# Redesigning a nanobody against a Citrus prolamin-like domain-containing protein

The target, a prolamin-like domain-containing protein from Citrus: MLNPMNSHFRRRQLTSIFYKKCTKKMTSDCSENIFVYMFDDVEVNRTCCLELVQMGEACHFALVENVFSSPVYKANANSGLLRSRNLWNQCAILADEYD

The starting nanobody, numbered sequentially along its chain: QVQLQESGGGLVQAGGSLRLSCAASGSIFIFSNMDWDRQAPGKQRELVATITSDGTTNYADSVKGRFTISRDNAKNTVYLQMNSLKPEDTAVYYCNALVQLIYTGLRSYWGQGTQVTVSS

Predicted starting complex, target first:
Amino acid sequence: MLNPMNSHFRRRQLTSIFYKKCTKKMTSDCSENIFVYMFDDVEVNRTCCLELVQMGEACHFALVENVFSSPVYKANANSGLLRSRNLWNQCAILADEYD
Amino acid sequence: QVQLQESGGGLVQAGGSLRLSCAASGSIFIFSNMDWDRQAPGKQRELVATITSDGTTNYADSVKGRFTISRDNAKNTVYLQMNSLKPEDTAVYYCNALVQLIYTGLRSYWGQGTQVTVSS
């Protein structure tokens, strides 16, 4: 397989294949919990933090940027991206503490 | 975490009016596409009206000109104003929200339904 994804320049194909690979183990309930966190003062539980960390930092931010680039969410991109970084940092610390 | 609650159903004479409400929990409601569906006894559920997150509306032919869907994002509520009601509008009316989540795509949420009965 020679699809050299050094940078994410093929957005349509990257979105389809990359999305599926990144989200393979993310549950719908945790997806909702994490996404609501970006708009509201809710807690992201330990299970969902571990799912986020398992998915990985590169996957998390690529998917966050993709959704906040859409017309529906674009107006919230600045706060959403900031909250998504804060969540990653919190969940990464939590995951390290529990191994 | 997103929950929908319909209200405003009841018994009304033909030619009358009712206004249904669908209250949603959670701030992600403003990003949802919202539908009203209905199901009469012995019939399949049918789409009545839709409103997108940006306010674009669409209606089933059987209700055009009589029903109006609207949303109030400040109250996290969608409405169905039903005028010139007919006995064939008798059904349980359901509210549905469709939200694009970040990781798992589209997720659908349904209310419990509210009964509308139109007498001759």

All structures and binding changes here are computed predictions, not measurements.

## 1. Gly26→Pro and Gly105→Asn

In the binder's CDR1 loop, Gly26 grazes target Asp40, while Gly105 in CDR3 makes a backbone hydrogen bond to target Tyr19. Predicted affinity after these swaps is reduced, so the starting design remains the running best. No reliable bound structure emerges. Glycine allows backbone shapes that other residues resist, proline especially, so loop strain is one possible cause.

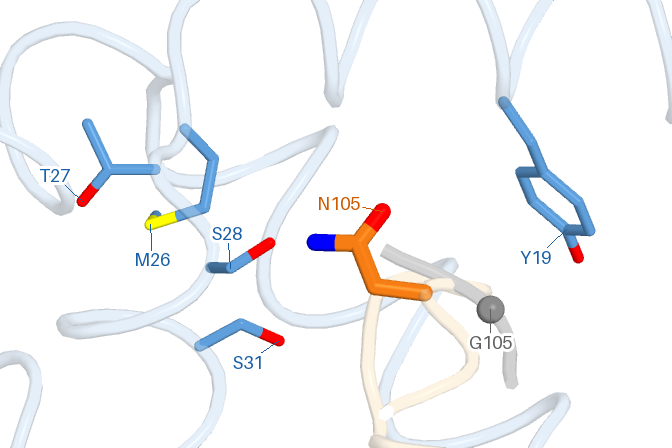
Gly105→Asn, with the old residue in gray, the new in orange, and target Tyr19, Met26, Thr27, Ser28 and Ser31 in blue. The close-ups each come from a single predicted structure, whose polar contacts are dashed; the description keeps to bonds found in a majority of the models.

## 2. Phe31→Met and Val99→Tyr

Binder Phe31, in CDR1, rests against target Phe39, Val72, Tyr73 and Asn76, and Val99 in CDR3 just reaches that same Tyr73. Grafting both swaps onto the running best greatly loosens its predicted grip. The variant cannot be placed with confidence. Flexible methionine may suit this aromatic patch less than a ring does, or the bulky new tyrosine may crowd it.

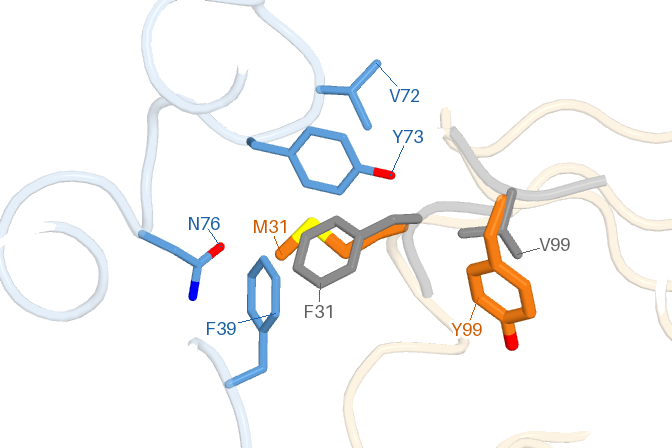
Phe31→Met and Val99→Tyr beside target Phe39, Val72, Tyr73 and Asn76.

## 3. Phe31→Asp and Ile102→Leu

Binder Phe31 covers the patch around target Phe39, and Ile102 in CDR3 nestles among target Phe35, Met38, Leu63, Val64 and Val67. With these swaps, the binder is expected to bind far less avidly. Its position is uncertain. Burying aspartate's charge against a largely nonpolar surface is probably costly, though leucine's different branching could also matter.

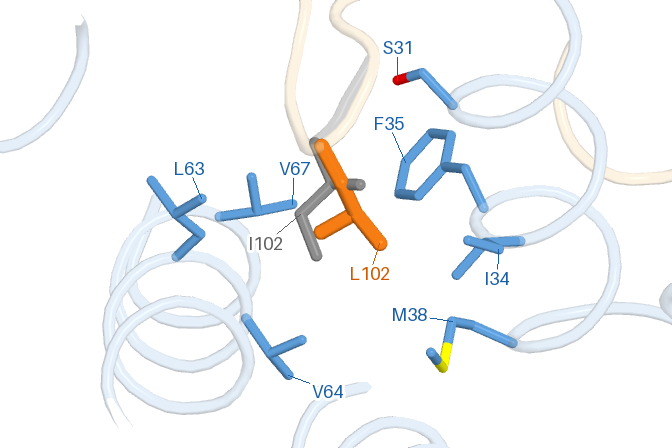
Ile102→Leu among target Phe35, Met38, Leu63, Val64 and Val67.

## 4. Phe31→Tyr and Gly105→Lys

The ring of binder Phe31 touches target Asn76 but cannot hydrogen-bond to it, and binder Gly105 meets target Tyr19 through its backbone. Once these swaps are made, the binder is predicted to bind more tightly, and this variant becomes the running best.

Tyr31 keeps the packing against target Phe39, Val72 and Tyr73 and adds a hydrogen bond to Asn76. Lys105 trades the Tyr19 bond for one to the backbone of target Met26, and lies along Met26 and Ser31. Binder Ile102 also gains a backbone hydrogen bond to target Ser31. Either swap could be responsible, since each pairs packing with a polar contact.

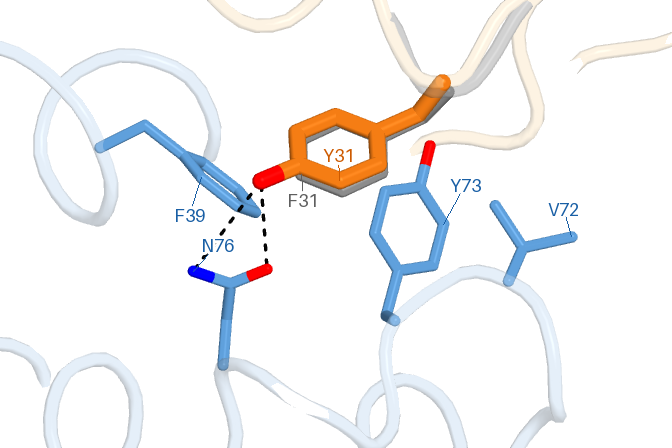
Phe31→Tyr beside target Phe39, Val72, Tyr73 and Asn76.

## 5. Tyr31→Phe, Asn33→Thr and Lys105→Gly

This variant reverts the binder residues that hydrogen-bond to target Asn76 and Met26, and replaces CDR1's Asn33, which has no steady contact. The modeled combination appears to impair binding. The binder shifts: Phe31 packs without the hydrogen bond, Gly105 holds nothing steadily, and Thr33 only brushes target Phe9. Undoing the earlier gain is the simplest explanation, although the threonine may contribute.

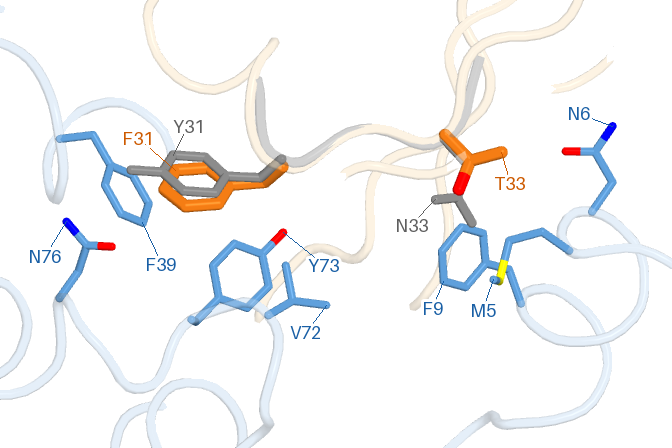
Tyr31→Phe and Asn33→Thr near target Phe9, Phe39, Tyr73 and Asn76, with the old binder laid onto the new pose.

## 6. Ile28→Phe, Tyr103→Leu and Arg107→His

In CDR1, Ile28 leans on target Val36 and Phe39. In CDR3, Tyr103 sits among target Thr23, Met26, Ser31, Ile34, Met55 and Leu63 and hydrogen-bonds to His60, while Arg107 forms salt bridges with target Asp29 and Glu32. This form is predicted to perform far worse than the running best. No dependable pose shows why, but leucine lacks tyrosine's reach and hydroxyl, and mostly neutral histidine is probably a poor partner for the acids.

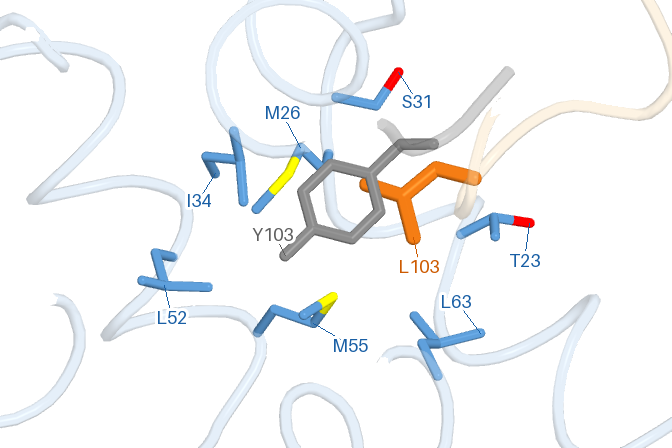
Tyr103→Leu among target Met26, Ile34, Leu52, Met55 and Leu63.

## 7. Tyr103→Val and Arg107→Leu

Binder Tyr103 fills the pocket by target His60, and binder Arg107 pairs with target Asp29 and Glu32. Computed affinity after the two swaps is sharply reduced. The binding geometry is again unresolved, this time with binder Ile28 intact. An underfilled pocket, lost charge pairing or both could account for the drop.

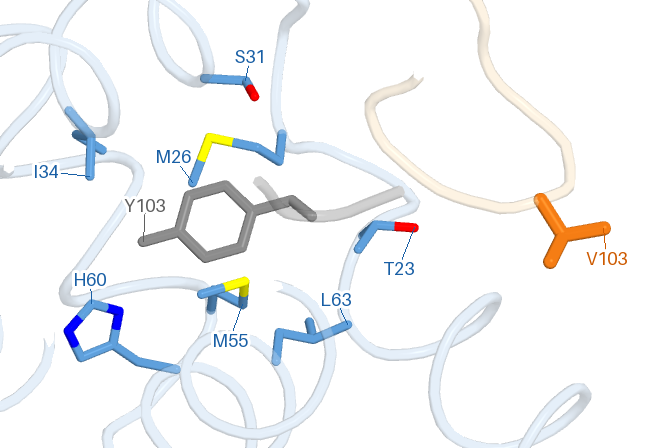
Tyr103→Val, laid onto the earlier design's pose, among target Met26, Ile34, Met55 and His60.

## 8. Leu101→Asn, Thr104→Ile and Tyr109→Asn

All three sit in CDR3: Leu101 touches target Ser31, Glu32 and Phe35, Thr104 touches target Tyr19, and Tyr109 lies against target Glu32 and hydrogen-bonds to it. Grafting the swaps onto the running best loosens its modeled grip.

The binder settles differently. Asn101 meets target Phe35 and Val67 and hydrogen-bonds to Tyr73, Ile104 meets target Ser31 and Phe35, and Asn109 has no lasting partner. Binder Gln100 and Ile102 lose their backbone hydrogen bonds, so the new contacts apparently fail to repay those given up.

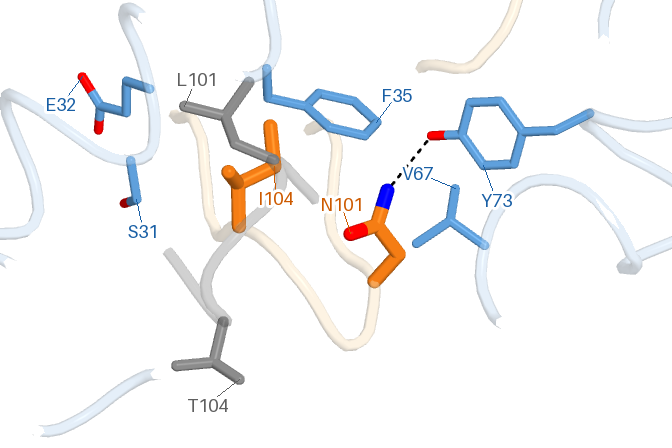
Leu101→Asn and Thr104→Ile near target Ser31, Phe35, Val67 and Tyr73, with the old binder laid onto the new pose.

## 9. Tyr31→Trp and Tyr103→Gly

Both binder tyrosines combine packing with a hydrogen bond, Tyr31 to target Asn76 and Tyr103 to target His60. With these swaps, the prediction is for much less avid binding. No trustworthy complex emerges. Glycine presumably leaves its pocket empty, and tryptophan may be too large for its patch, but the effects cannot be separated.

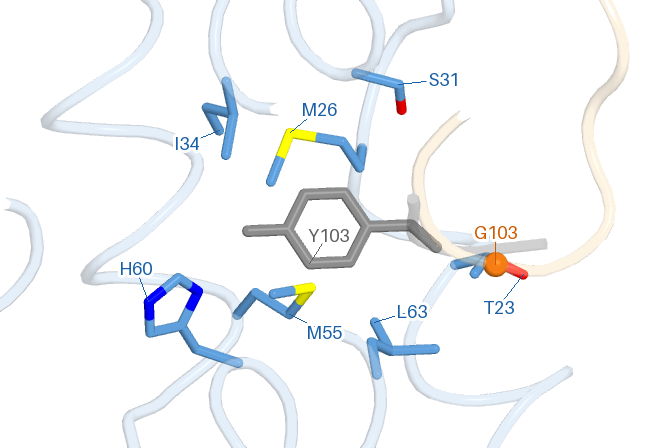
Tyr103→Gly among target Met26, Ile34, Met55, His60 and Leu63.

## 10. Ile30→Ala, Ser53→Pro and Thr57→Ile

Ile30 in CDR1 and Thr57 in CDR2 make no steady contact, and CDR2's Ser53 only skims target Val72. Once these swaps are in place, the binder is predicted to bind far more tightly, making this the new running best.

None of the new residues touches the target consistently. Elsewhere, binder Gln1 gains a hydrogen bond to target Asn33, and binder Val2 settles against target Val36. These contacts do not readily explain so large a gain. The swaps may act indirectly by favoring a loop shape suited to binding, and none can be credited alone.

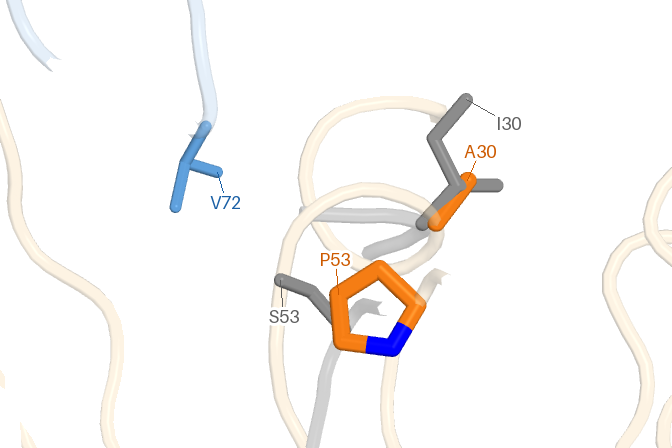
Ser53→Pro and Ile30→Ala, shown with target Val72.

## 11. Gly26→Lys and Tyr109→Pro

Binder Gly26 lies at the edge of target Asp40, and binder Tyr109 holds target Glu32. When modeled, this pair appears to impair binding severely. Lys26 forms a salt bridge with Glu32 in a shifted pose, but Pro109 makes no steady contact, and the binder's first two residues lose contacts with target Glu32, Asn33 and Val36. The new charge pair probably cannot offset those losses, and proline may also distort CDR3.

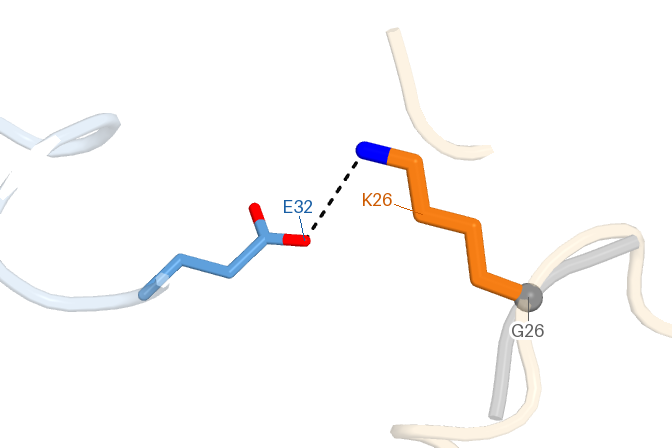
Gly26→Lys beside target Glu32, with the old binder laid onto the new pose.

## 12. Ile28→Val, Tyr103→His and Thr104→Pro

Binder Ile28 contacts target Val36 and Phe39, Tyr103 occupies the pocket by target His60, and Thr104 lightly touches target Tyr19, Thr23, Leu63 and Asn66. This form is computed to perform much worse than the running best.

His103 keeps the hydrogen bond to His60 and much of the packing, and Pro104 presses against target Tyr19, Thr23, Leu63 and Val67. However, Val28 merely grazes target Phe35, and binder Gln1 and Val2 lose contacts. The shorter valine may loosen that side of the interface, or histidine may fill the nonpolar pocket less well.

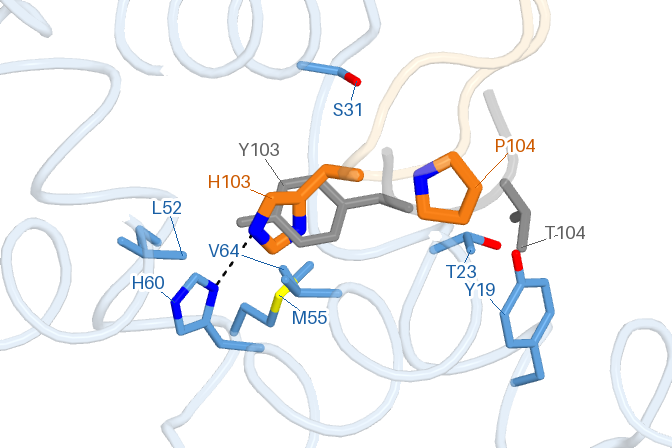
Tyr103→His and Thr104→Pro near target Tyr19, Thr23, Met55, His60 and Val64.

## 13. Ser27→Ala and Ile102→Val

CDR1's Ser27 hydrogen-bonds to target Asp40 through both backbone and side chain, and binder Ile102 sits between the target's helices. Predicted affinity after these swaps is greatly reduced. Ala27 loses both bonds, while Val102 gains target Ile34 but no longer reaches Met38 or Leu63. Contacts from binder Gln1 and Val2 also fall away. Only a hydroxyl and a methyl group are removed, which suggests that at least one site needs a precise fit.

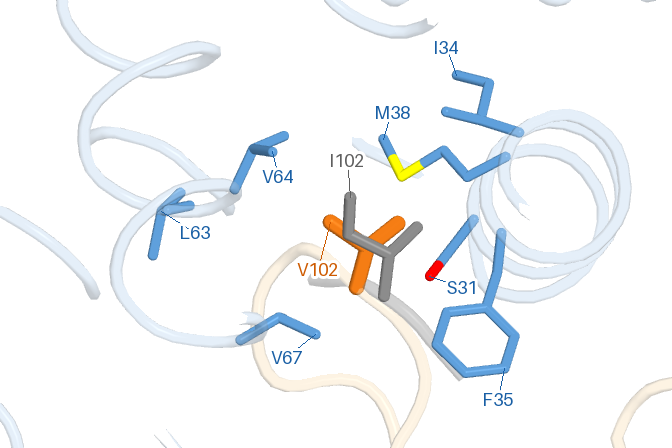
Ile102→Val among target Ile34, Phe35, Met38, Leu63 and Val67.

## 14. Ile28→Asp, Tyr31→Phe and Ile102→Asn

Binder Ile28 and Ile102 cover nonpolar target residues, including Val36 and Phe35 respectively, and binder Tyr31 bonds to target Asn76. Grafting in these swaps is expected to loosen the running best's grip drastically. The variant finds no convincing placement. Polar side chains probably give up water for little return on these oily surfaces, and Asp28 may also be repelled by nearby target acids.

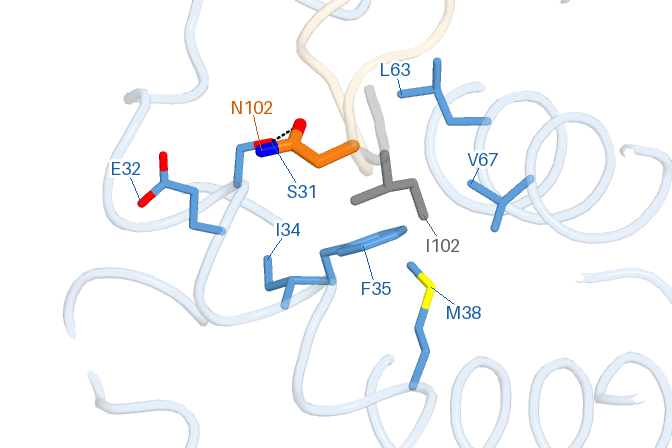
Ile102→Asn among target Ile34, Phe35, Met38, Leu63 and Val67.

## 15. Ser27→Thr, Ile102→Val and Tyr103→Leu

Binder Ser27 bonds to target Asp40, while binder Ile102 and Tyr103 both pack around target Ser31 and Leu63. With these swaps, the binder may well bind far less avidly, according to the prediction. Its contacts cannot be assigned reliably. Shrinking adjacent CDR3 side chains plausibly leaves gaps, and threonine's extra methyl could disturb the bonds to Asp40.

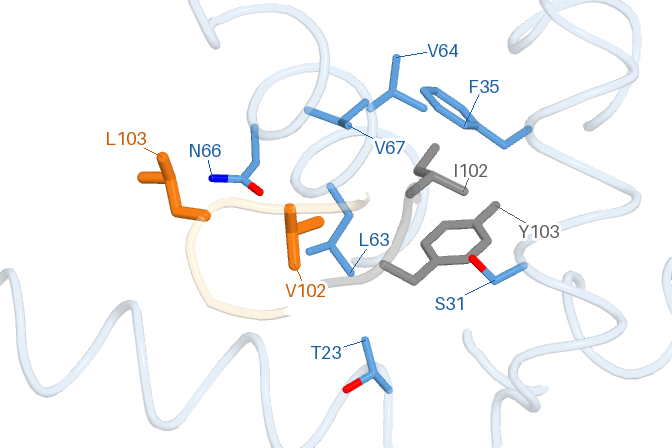
Tyr103→Leu and Ile102→Val, laid onto the earlier design's pose, near target Ser31, Phe35, Leu63 and Val67.

## 16. Tyr31→Ala and Tyr103→His

Binder Tyr31 spans target Phe39, Val72, Tyr73 and Asn76, and binder Tyr103 reaches target His60. Once both are replaced, the binder is predicted to bind much more loosely. No clear pose results. Since His103 can occupy the pocket in variant 12, losing the ring at position 31 may add to the damage, though both histidine variants fare poorly.

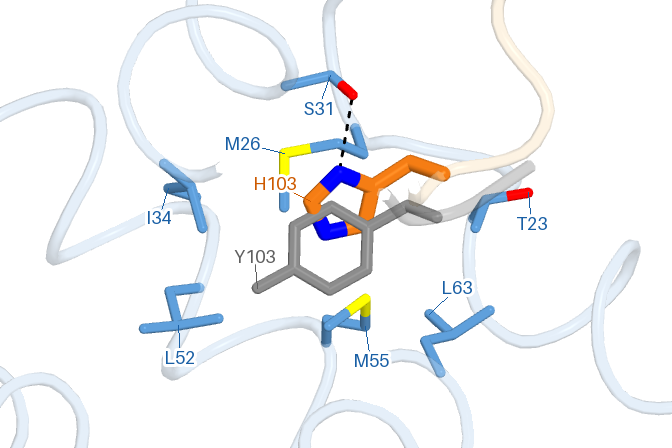
Tyr103→His among target Met26, Ile34, Leu52, Met55 and Leu63.

## 17. Tyr31→Phe and Tyr109→Asn

These binder tyrosines pack against and hydrogen-bond to target Asn76 and Glu32, respectively. The modeled swaps appear to impair binding greatly, and the bound arrangement is left in doubt. Phenylalanine lacks the hydroxyl, and asparagine is probably too short to hold Glu32. Each swap also occurs in earlier weakened variants, but never alone.

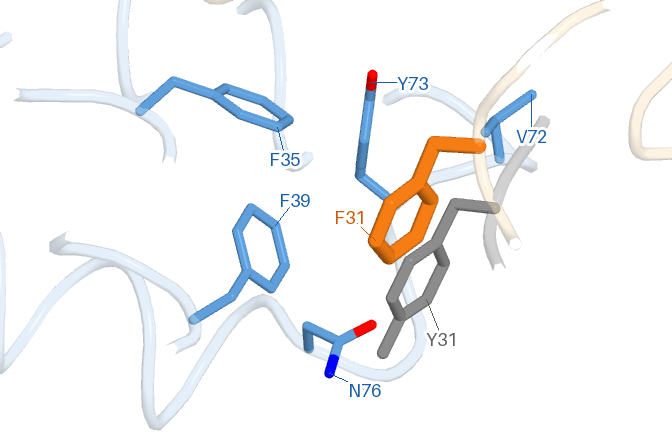
Tyr31→Phe beside target Phe35, Phe39, Val72, Tyr73 and Asn76.

## 18. Ser27→Asp, Tyr31→Phe and Lys105→Val

Binder Ser27, Tyr31 and Lys105 hydrogen-bond to target Asp40, Asn76 and the Met26 backbone, respectively. Against the target, this form is predicted to perform far worse than the running best. Asp27 keeps its backbone bond but puts a negative charge beside Asp40. Phe31 retains only its packing, and Val105 touches target Ser28 and Ser31 without bonding to Met26. Repulsion and missing hydrogen bonds likely combine.

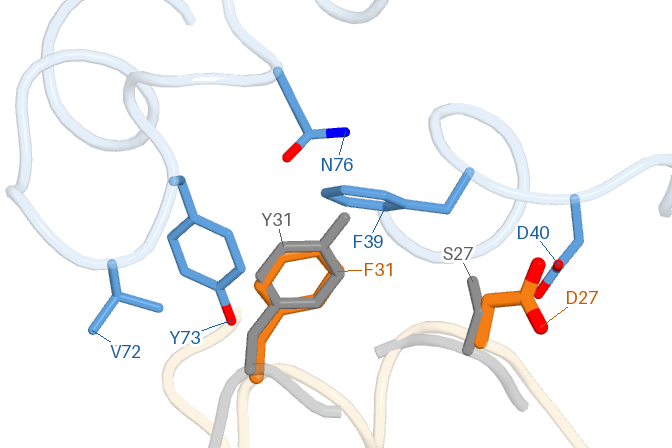
Tyr31→Phe and Ser27→Asp near target Phe39, Asp40, Tyr73 and Asn76.

## What this target wants from a binder

The best design overall is variant 10, which carries Ile30→Ala, Phe31→Tyr, Ser53→Pro, Thr57→Ile and Gly105→Lys. Its interface is modeled with confidence, and it is predicted to bind far better than the starting design.

Its sequence: QVQLQESGGGLVQAGGSLRLSCAASGSIFAYSNMDWDRQAPGKQRELVATITPDGTINYADSVKGRFTISRDNAKNTVYLQMNSLKPEDTAVYYCNALVQLIYTKLRSYWGQGTQVTVSS

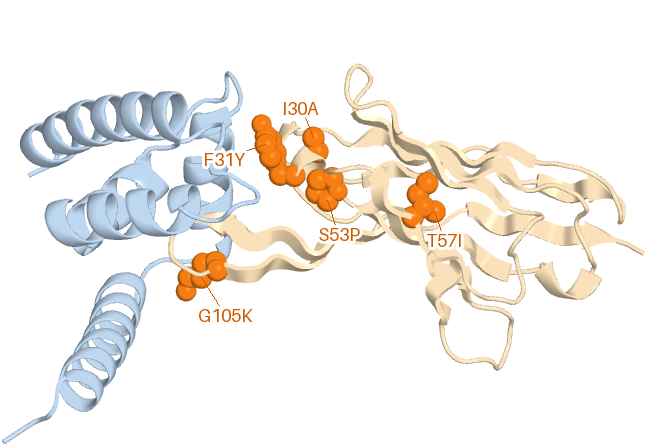
The final complex, with the target in pale blue, the binder in pale orange and side chains that differ from the start as orange spheres.

The predictions favor a well-filled nonpolar core against the target's helices. In CDR3, that means isoleucine at 102, reaching target Met38 and Leu63, and tyrosine at 103, bonding to target His60, with Leu101 alongside. In CDR1, it means isoleucine at 28 on target Val36 and Phe39, and tyrosine at 31, whose hydroxyl reaches target Asn76.

Around this core, they favor hydrogen-bond donors and positive charge: Ser27 for target Asp40, Arg107 for target Asp29 and Glu32, Tyr109 for target Glu32, and Lys105 for the target's Met26 backbone. Binder Ala30, Pro53 and Ile57 are best kept together, along with the Gln1 and Val2 contacts that accompany them.

The predictions disfavor variants that shrink the core side chains, make them more polar at the expense of packing, or set an acid beside target Asp40. Because every variant combines swaps, these preferences are inferences. The largest predicted gain comes from leaving the main contact residues intact and changing positions that scarcely touch the target.